# Editing a minibinder against a recombinase family protein

The target was a recombinase family protein from Enterobacteriaceae, possibly a single domain of it.

Target sequence: MGTFGYVRVSSKDQKESRQIEALETLVDEILIDKASGKNADRPALKELMSKVRSGDTVRVKSVDRLARNTRDLLGILDELTTKGVRVEFIDNHMTFDDSPTSKFITTML

Starting binder: SLQNLRGQFQILRTYKEERVREGDEGRAIRAIARKLKRATRRYGRDLVEVYGGDPDEAQIVIDAFEYRRDRFAPDDPELRRLLEDVIRRLRQ

All structures and outcomes described here were predicted by a model, and none was measured in an experiment.

## p.Lys35Leu and p.Tyr51Arg

The binder edits p.Lys35Leu and p.Tyr51Arg, both in helix 2, scored far below the starting design, which remained the current lead. Binder Lys35 had lain against target Met108 and Leu109, hydrogen-bonding to the latter's backbone, and binder Tyr51 had bonded to target Thr101. The candidate could not be placed reliably, and neither edit could be blamed alone.

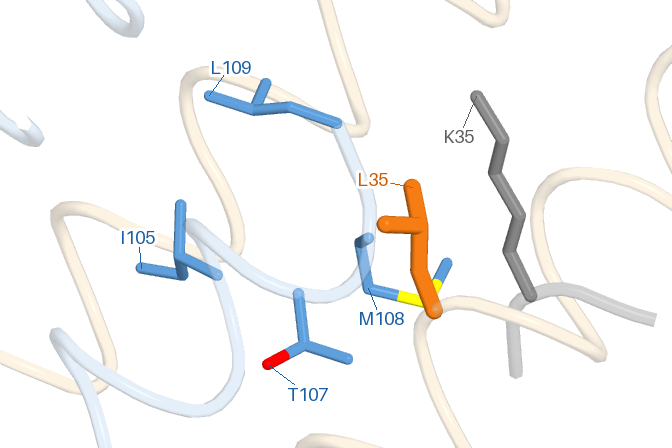
p.Lys35Leu overlaid on the earlier pose, with the old side chain gray, the new one orange, and target Ile105, Thr107, Met108 and Leu109 blue. Throughout, dashed lines are the polar contacts of just the one model drawn; a bond that most other predictions lack is treated as absent in the text.

## p.Val50Glu

With p.Val50Glu in helix 2, computed binding was essentially unchanged, and the edit was not kept. Glutamate rested on target Pro100 as valine had, with no evident partner for its charge. Binder Ile11 gained contact with target His93, while binder Asn4 lost a hydrogen bond to the target's Thr95 backbone.

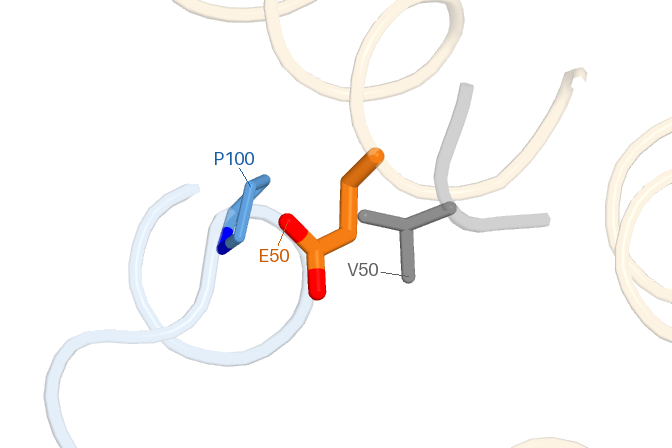
p.Val50Glu beside target Pro100.

## p.Phe9Tyr and p.Arg38Gln

Pairing p.Phe9Tyr in helix 1 with p.Arg38Gln in helix 2 sent computed binding sharply down. Binder Phe9 had touched target Thr101 and Phe104, but tyrosine kept only Thr101, and binder Gln38 only grazed target Thr107. Hydrogen bonds to the backbone of target Met108 and Leu109 also disappeared. The added hydroxyl may have suited the nonpolar site poorly, though it was not tested alone.

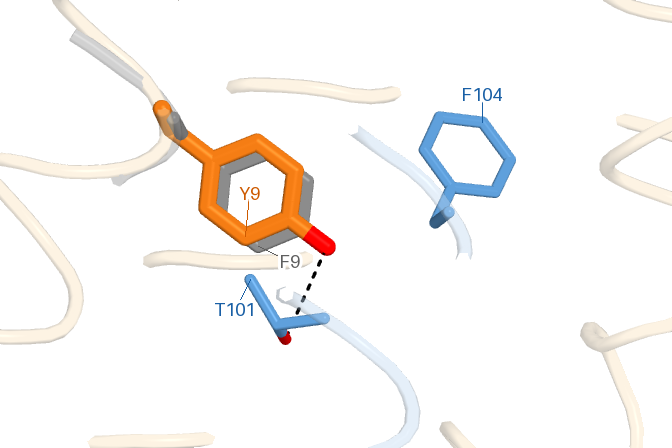
p.Phe9Tyr with target Thr101 and Phe104.

## p.Tyr15Arg and p.Arg38Gln

The candidate carrying p.Tyr15Arg in helix 1 and p.Arg38Gln scored about level with the current lead and was set aside. Binder Arg15 kept tyrosine's contacts with target Thr70, Arg71 and Leu74, and binder Gln38 still met target Thr107. Losing target Leu109 and bringing a positive charge near target Arg71 carried no clear net cost.

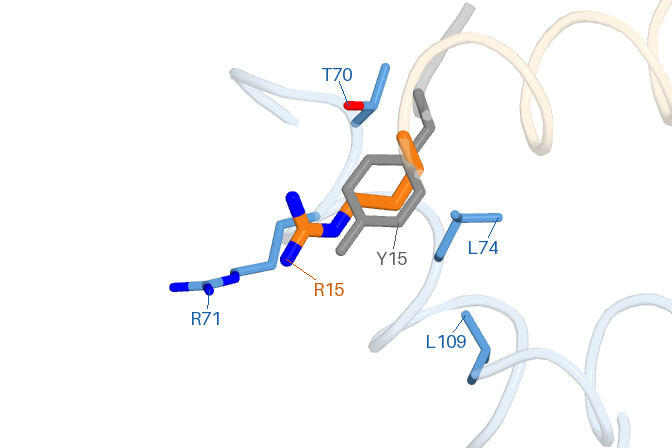
p.Tyr15Arg among target Thr70, Arg71, Leu74 and Leu109.

## p.Leu47Val

Computed binding went down steeply with p.Leu47Val in helix 2. Binder Leu47 had nestled against target Pro100, Thr101 and Phe104, and the candidate had no dependable binding arrangement. Valine is also hydrophobic but is shorter and branches nearer the backbone, so reach and shape probably mattered.

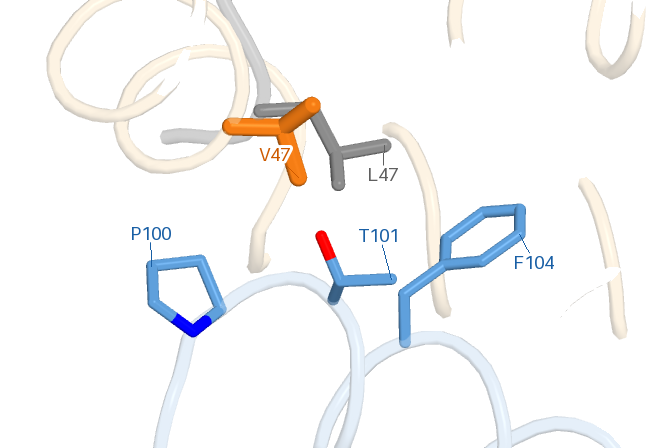
p.Leu47Val facing target Pro100, Thr101 and Phe104.

## p.Leu47Arg and p.Val50Ile

Together, p.Leu47Arg and p.Val50Ile scored far below the current lead. Both original side chains had touched target Pro100, and their replacements could not be located with confidence. A long, charged arginine plausibly fitted leucine's largely nonpolar site badly, although isoleucine's share was unknown.

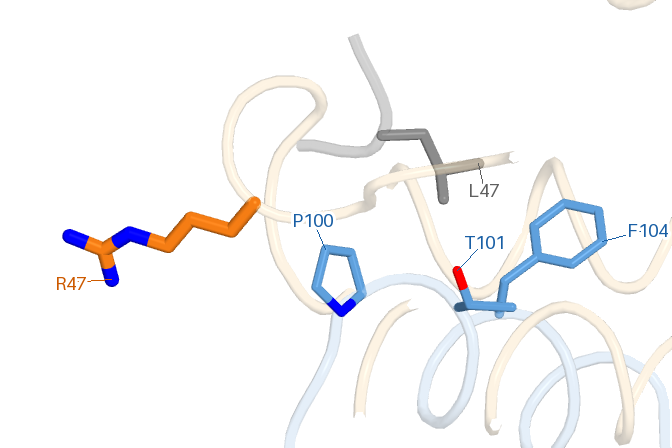
p.Leu47Arg superimposed on the earlier pose, near target Pro100, Thr101 and Phe104.

## p.Tyr15Leu and p.Leu47Ala

The combination of p.Tyr15Leu and p.Leu47Ala brought computed binding far down. Binder Tyr15 had spanned target Thr70, Arg71, Leu74 and Leu109, while binder Leu47 had covered the patch around target Phe104. Shrinking both presumably removed packing in separate places, but the predicted complex was too uncertain to show it.

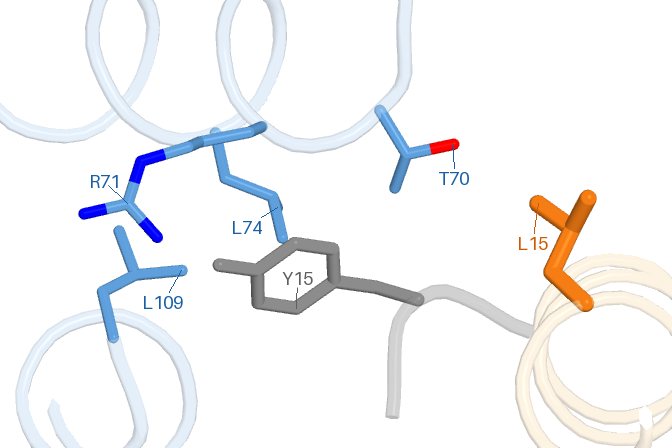
p.Tyr15Leu overlaid on the earlier pose, with target Thr70, Arg71, Leu74 and Leu109.

## p.Ile32Leu and p.Leu47Tyr

With p.Ile32Leu and p.Leu47Tyr, both in helix 2, the candidate scored far below the current lead. No trustworthy placement emerged. Binder Ile32 had only brushed target Met108, making the bulky tyrosine the likelier cause. Every candidate replacing binder Leu47 had fared badly, which suggested a close fit for leucine.

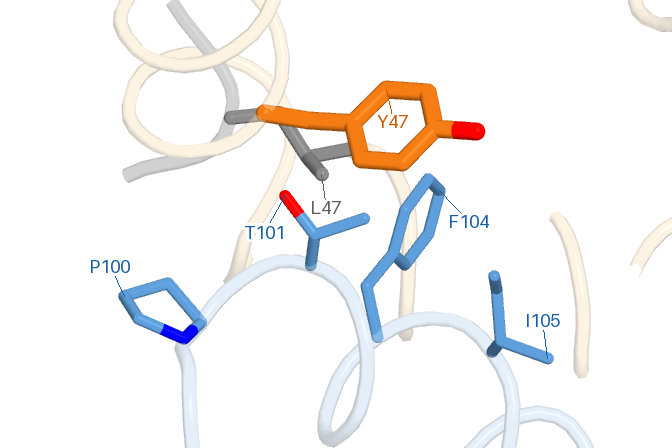
p.Leu47Tyr with target Pro100, Thr101, Phe104 and Ile105.

## p.Tyr51His and p.Arg68Ile

Combining p.Tyr51His with p.Arg68Ile in helix 3 raised computed binding, and this candidate became the current lead. The smaller binder His51 kept the hydrogen bond to target Thr101 without tyrosine's packing. Binder position 68 had no persistent target contact before or after, and some packing on target Thr101 and Phe104 was lost elsewhere. The contacts did not explain the gain.

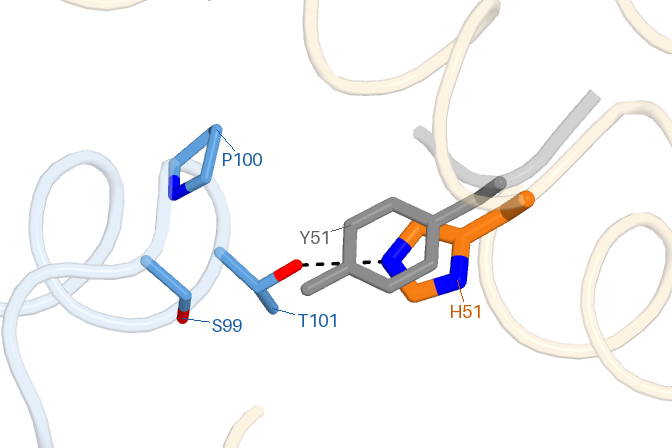
p.Tyr51His beside target Ser99, Pro100 and Thr101.

## p.Lys35Ala and p.Val50Glu

The pair p.Lys35Ala and p.Val50Glu scored above the current lead, and both were carried forward. Binder Ala35 still touched target Met108 but gave up Leu109. Binder Glu50 stayed on target Pro100 and added hydrogen bonds to the backbone and side chain of target Thr101.

A carboxylate can accept bonds from both an amide and a hydroxyl, which may have helped. The same edit had made no difference beside binder Tyr51, so the neighboring histidine perhaps gave it room, or the alanine contributed the gain.

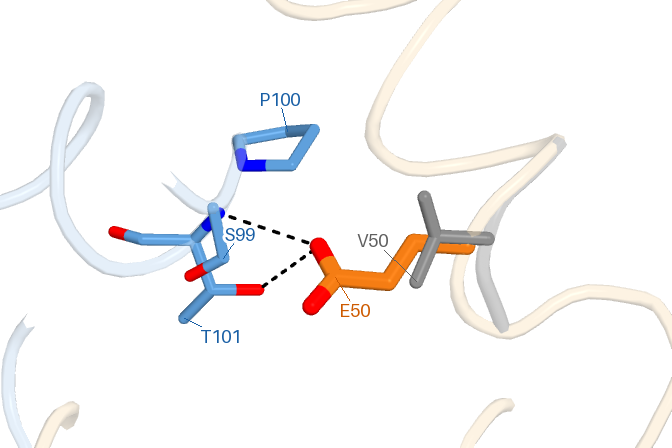
p.Val50Glu with target Ser99, Pro100 and Thr101.

## p.Leu5Val

Computed binding went up with p.Leu5Val in helix 1, which joined the current lead. Binder Leu5 had leaned on target Thr101, whereas the shorter valine made no lasting target contact, and binder Gln8 lost its contact with target Met94. The leucine's packing was evidently dispensable, but these losses offered no reason for the improvement.

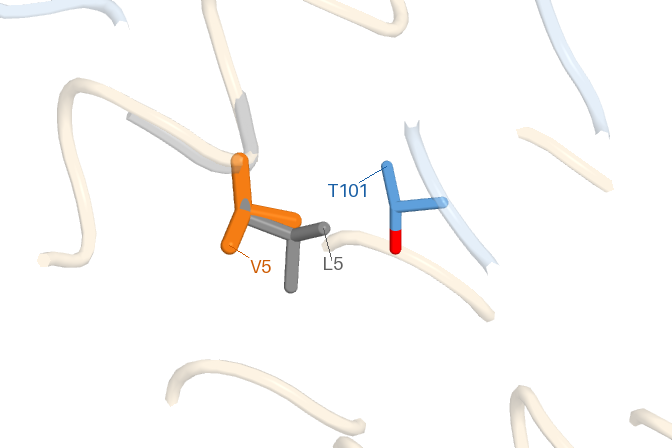
p.Leu5Val near target Thr101.

## p.Ala35Gly and p.Ala39Leu

Introducing p.Ala35Gly and p.Ala39Leu into helix 2 left computed binding about where it was, and neither was retained. Binder Leu39 added target Leu109 to alanine's contacts with target Phe104 and Thr107. However, binder positions 12, 35 and 36 all lost target Met108, and binder Arg38 lost its bond to target Thr107. Gains and losses may have cancelled.

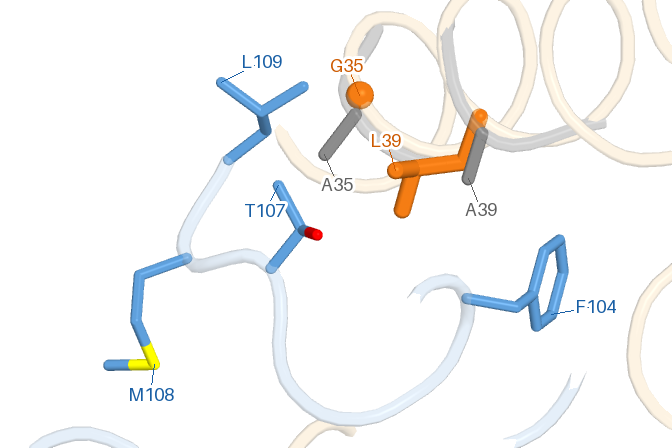
p.Ala39Leu and p.Ala35Gly with target Phe104, Thr107, Met108 and Leu109.

## p.Arg38Glu

The charge reversal p.Arg38Glu scored far below the current lead. Binder Arg38 had hydrogen-bonded to the backbone of target Thr107, while glutamate found no steady partner. Glutamate is shorter and cannot donate a bond to a backbone carbonyl, which probably explained part of the drop.

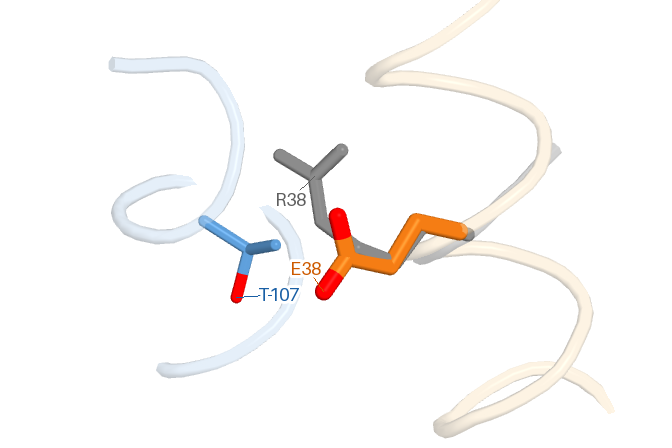
p.Arg38Glu beside target Thr107.

## p.Tyr15Arg

On its own, p.Tyr15Arg drove computed binding far down. Binder Arg15 hydrogen-bonded to target Thr70 but abandoned tyrosine's contacts with target Arg71, Leu74, Met108 and Leu109. Binder Arg38 also lost its backbone bond. In the earlier, neutral pairing with p.Arg38Gln, arginine had preserved more of this packing, so its cost seemed to depend on the surrounding design.

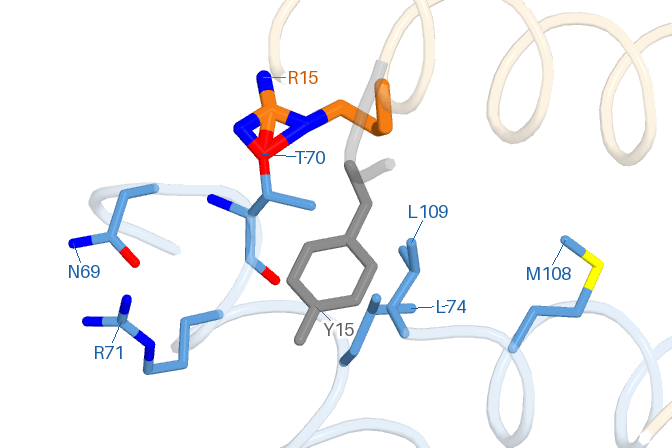
p.Tyr15Arg among target Thr70, Arg71, Leu74, Met108 and Leu109.

## p.Glu22Asp and p.Ala39Arg

A candidate with p.Glu22Asp in helix 1 and p.Ala39Arg scored below the current lead. The shorter binder Asp22 lost the salt bridge to target Arg71. Binder Arg39 gained backbone hydrogen bonds to target Phe104, Ile105 and Thr107, but binder Arg38 lost its own, and binder Tyr15 and Ala35 left target Met108. The new bonds apparently did not repay these losses.

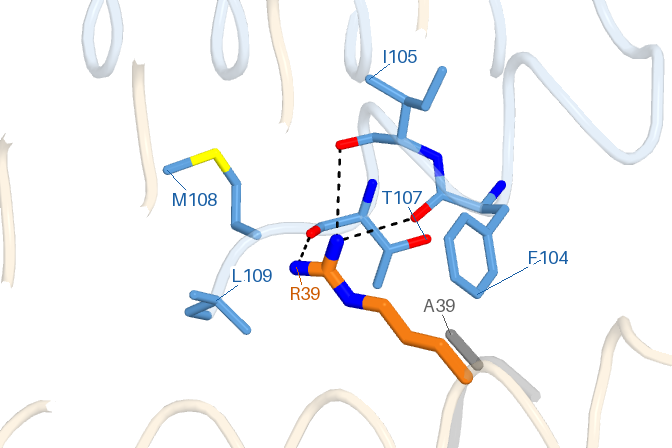
p.Ala39Arg with target Phe104, Ile105, Thr107, Met108 and Leu109.

## p.Tyr43Asp

After p.Tyr43Asp in helix 2, computed binding fell heavily. The ring of binder Tyr43 had lain against target Lys103 and Phe104, and the candidate could not be positioned reliably. A small, charged aspartate probably could not replace that broad surface, even with a lysine nearby.

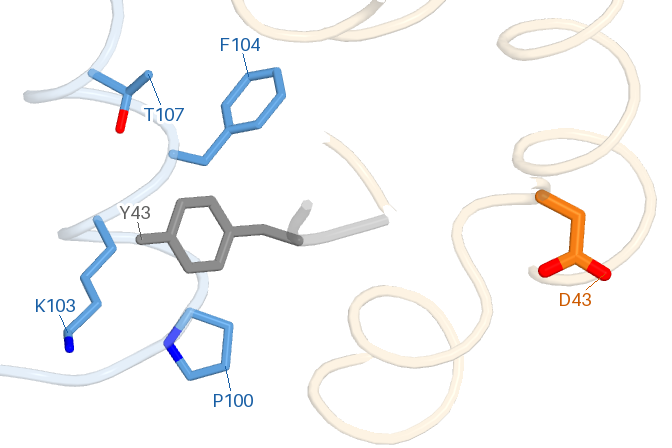
p.Tyr43Asp superimposed on the earlier pose, with target Pro100, Lys103, Phe104 and Thr107.

## p.Tyr15Phe and p.Glu50Phe

The edits p.Tyr15Phe and p.Glu50Phe together scored far below the current lead. Binder Phe15 kept target Thr70, Leu74 and Leu109 but lost Arg71 and Met108. Binder Phe50 lay on target Ser99 and Pro100, with no hydrogen bonds to Thr101. Each edit removed a polar group, and either loss could have mattered.

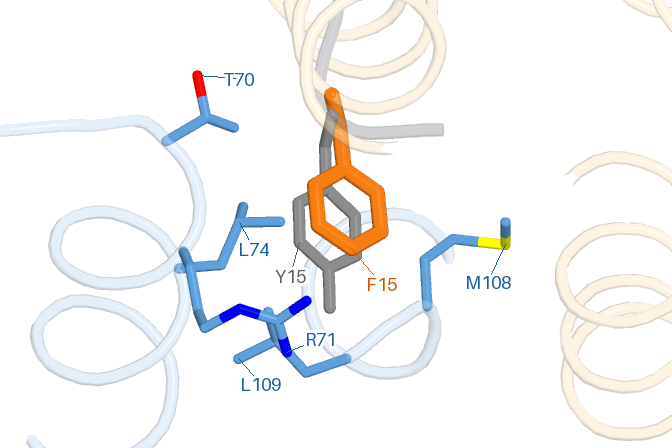
p.Tyr15Phe among target Thr70, Arg71, Leu74, Met108 and Leu109.

## p.Arg38Asn and p.Glu50Asn

Computed binding went far down with p.Arg38Asn and p.Glu50Asn. Binder Asn38 scarcely reached target Thr107, binder Asn50 touched target Pro100 without bonding to Thr101, and binder Leu47 lost target Pro100. Asparagine can form hydrogen bonds but was probably too short to reproduce the old ones.

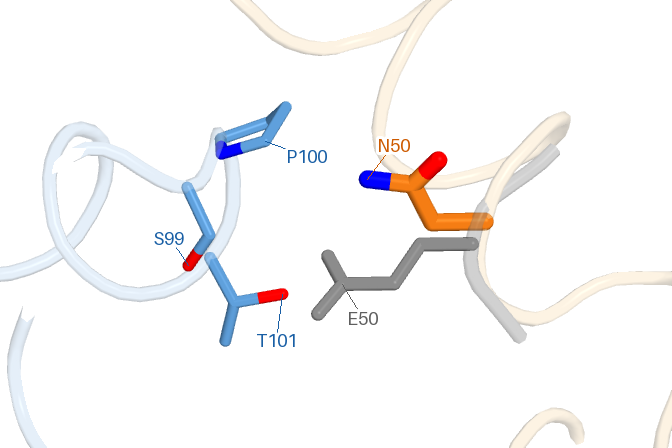
p.Glu50Asn beside target Ser99, Pro100 and Thr101.

## The final design

The best design carried p.Leu5Val, p.Lys35Ala, p.Val50Glu, p.Tyr51His and p.Arg68Ile. It scored far above the start, with a confidently predicted interface.

Final binder: SLQNVRGQFQILRTYKEERVREGDEGRAIRAIARALKRATRRYGRDLVEEHGGDPDEAQIVIDAFEYIRDRFAPDDPELRRLLEDVIRRLRQ

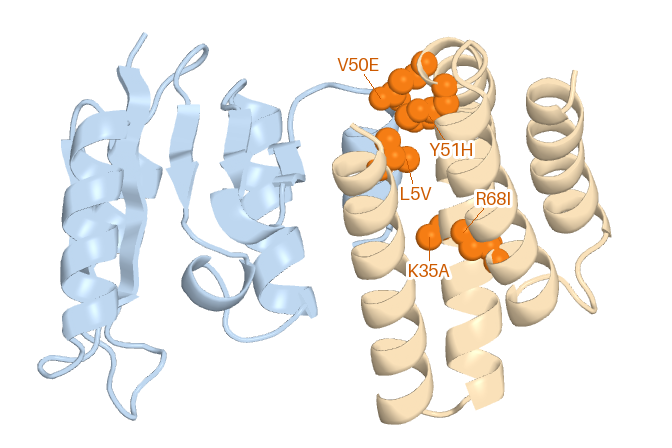
The final complex, with the target pale blue, the binder pale orange and the side chains that differ from the start as orange spheres.

## What the predictions favored

The predictions favored a nonpolar center, with binder Phe9, Leu12, Ala39, Tyr43, Leu47 and Phe65 surrounding target Phe104. Single edits most clearly supported leucine at binder position 47 and tyrosine at 43. In the later design they also supported tyrosine at 15, which bridged target Leu74 and Met108, and valine over leucine at 5.

Around this center, the preferred design used polar side chains with enough reach: binder Glu50 and His51 for target Thr101, binder Arg38 for the target's Thr107 backbone, and binder Glu22 for target Arg71. Alanine sufficed at binder position 35. Most of this evidence came from paired edits.

The predictions argued against replacing binder Leu47, placing acidic residues at 38 or 43, or giving up the packing of Tyr15 or the hydrogen bonds of Glu50. Larger residues at binder position 39 added contacts but brought no net gain in the pairs tried.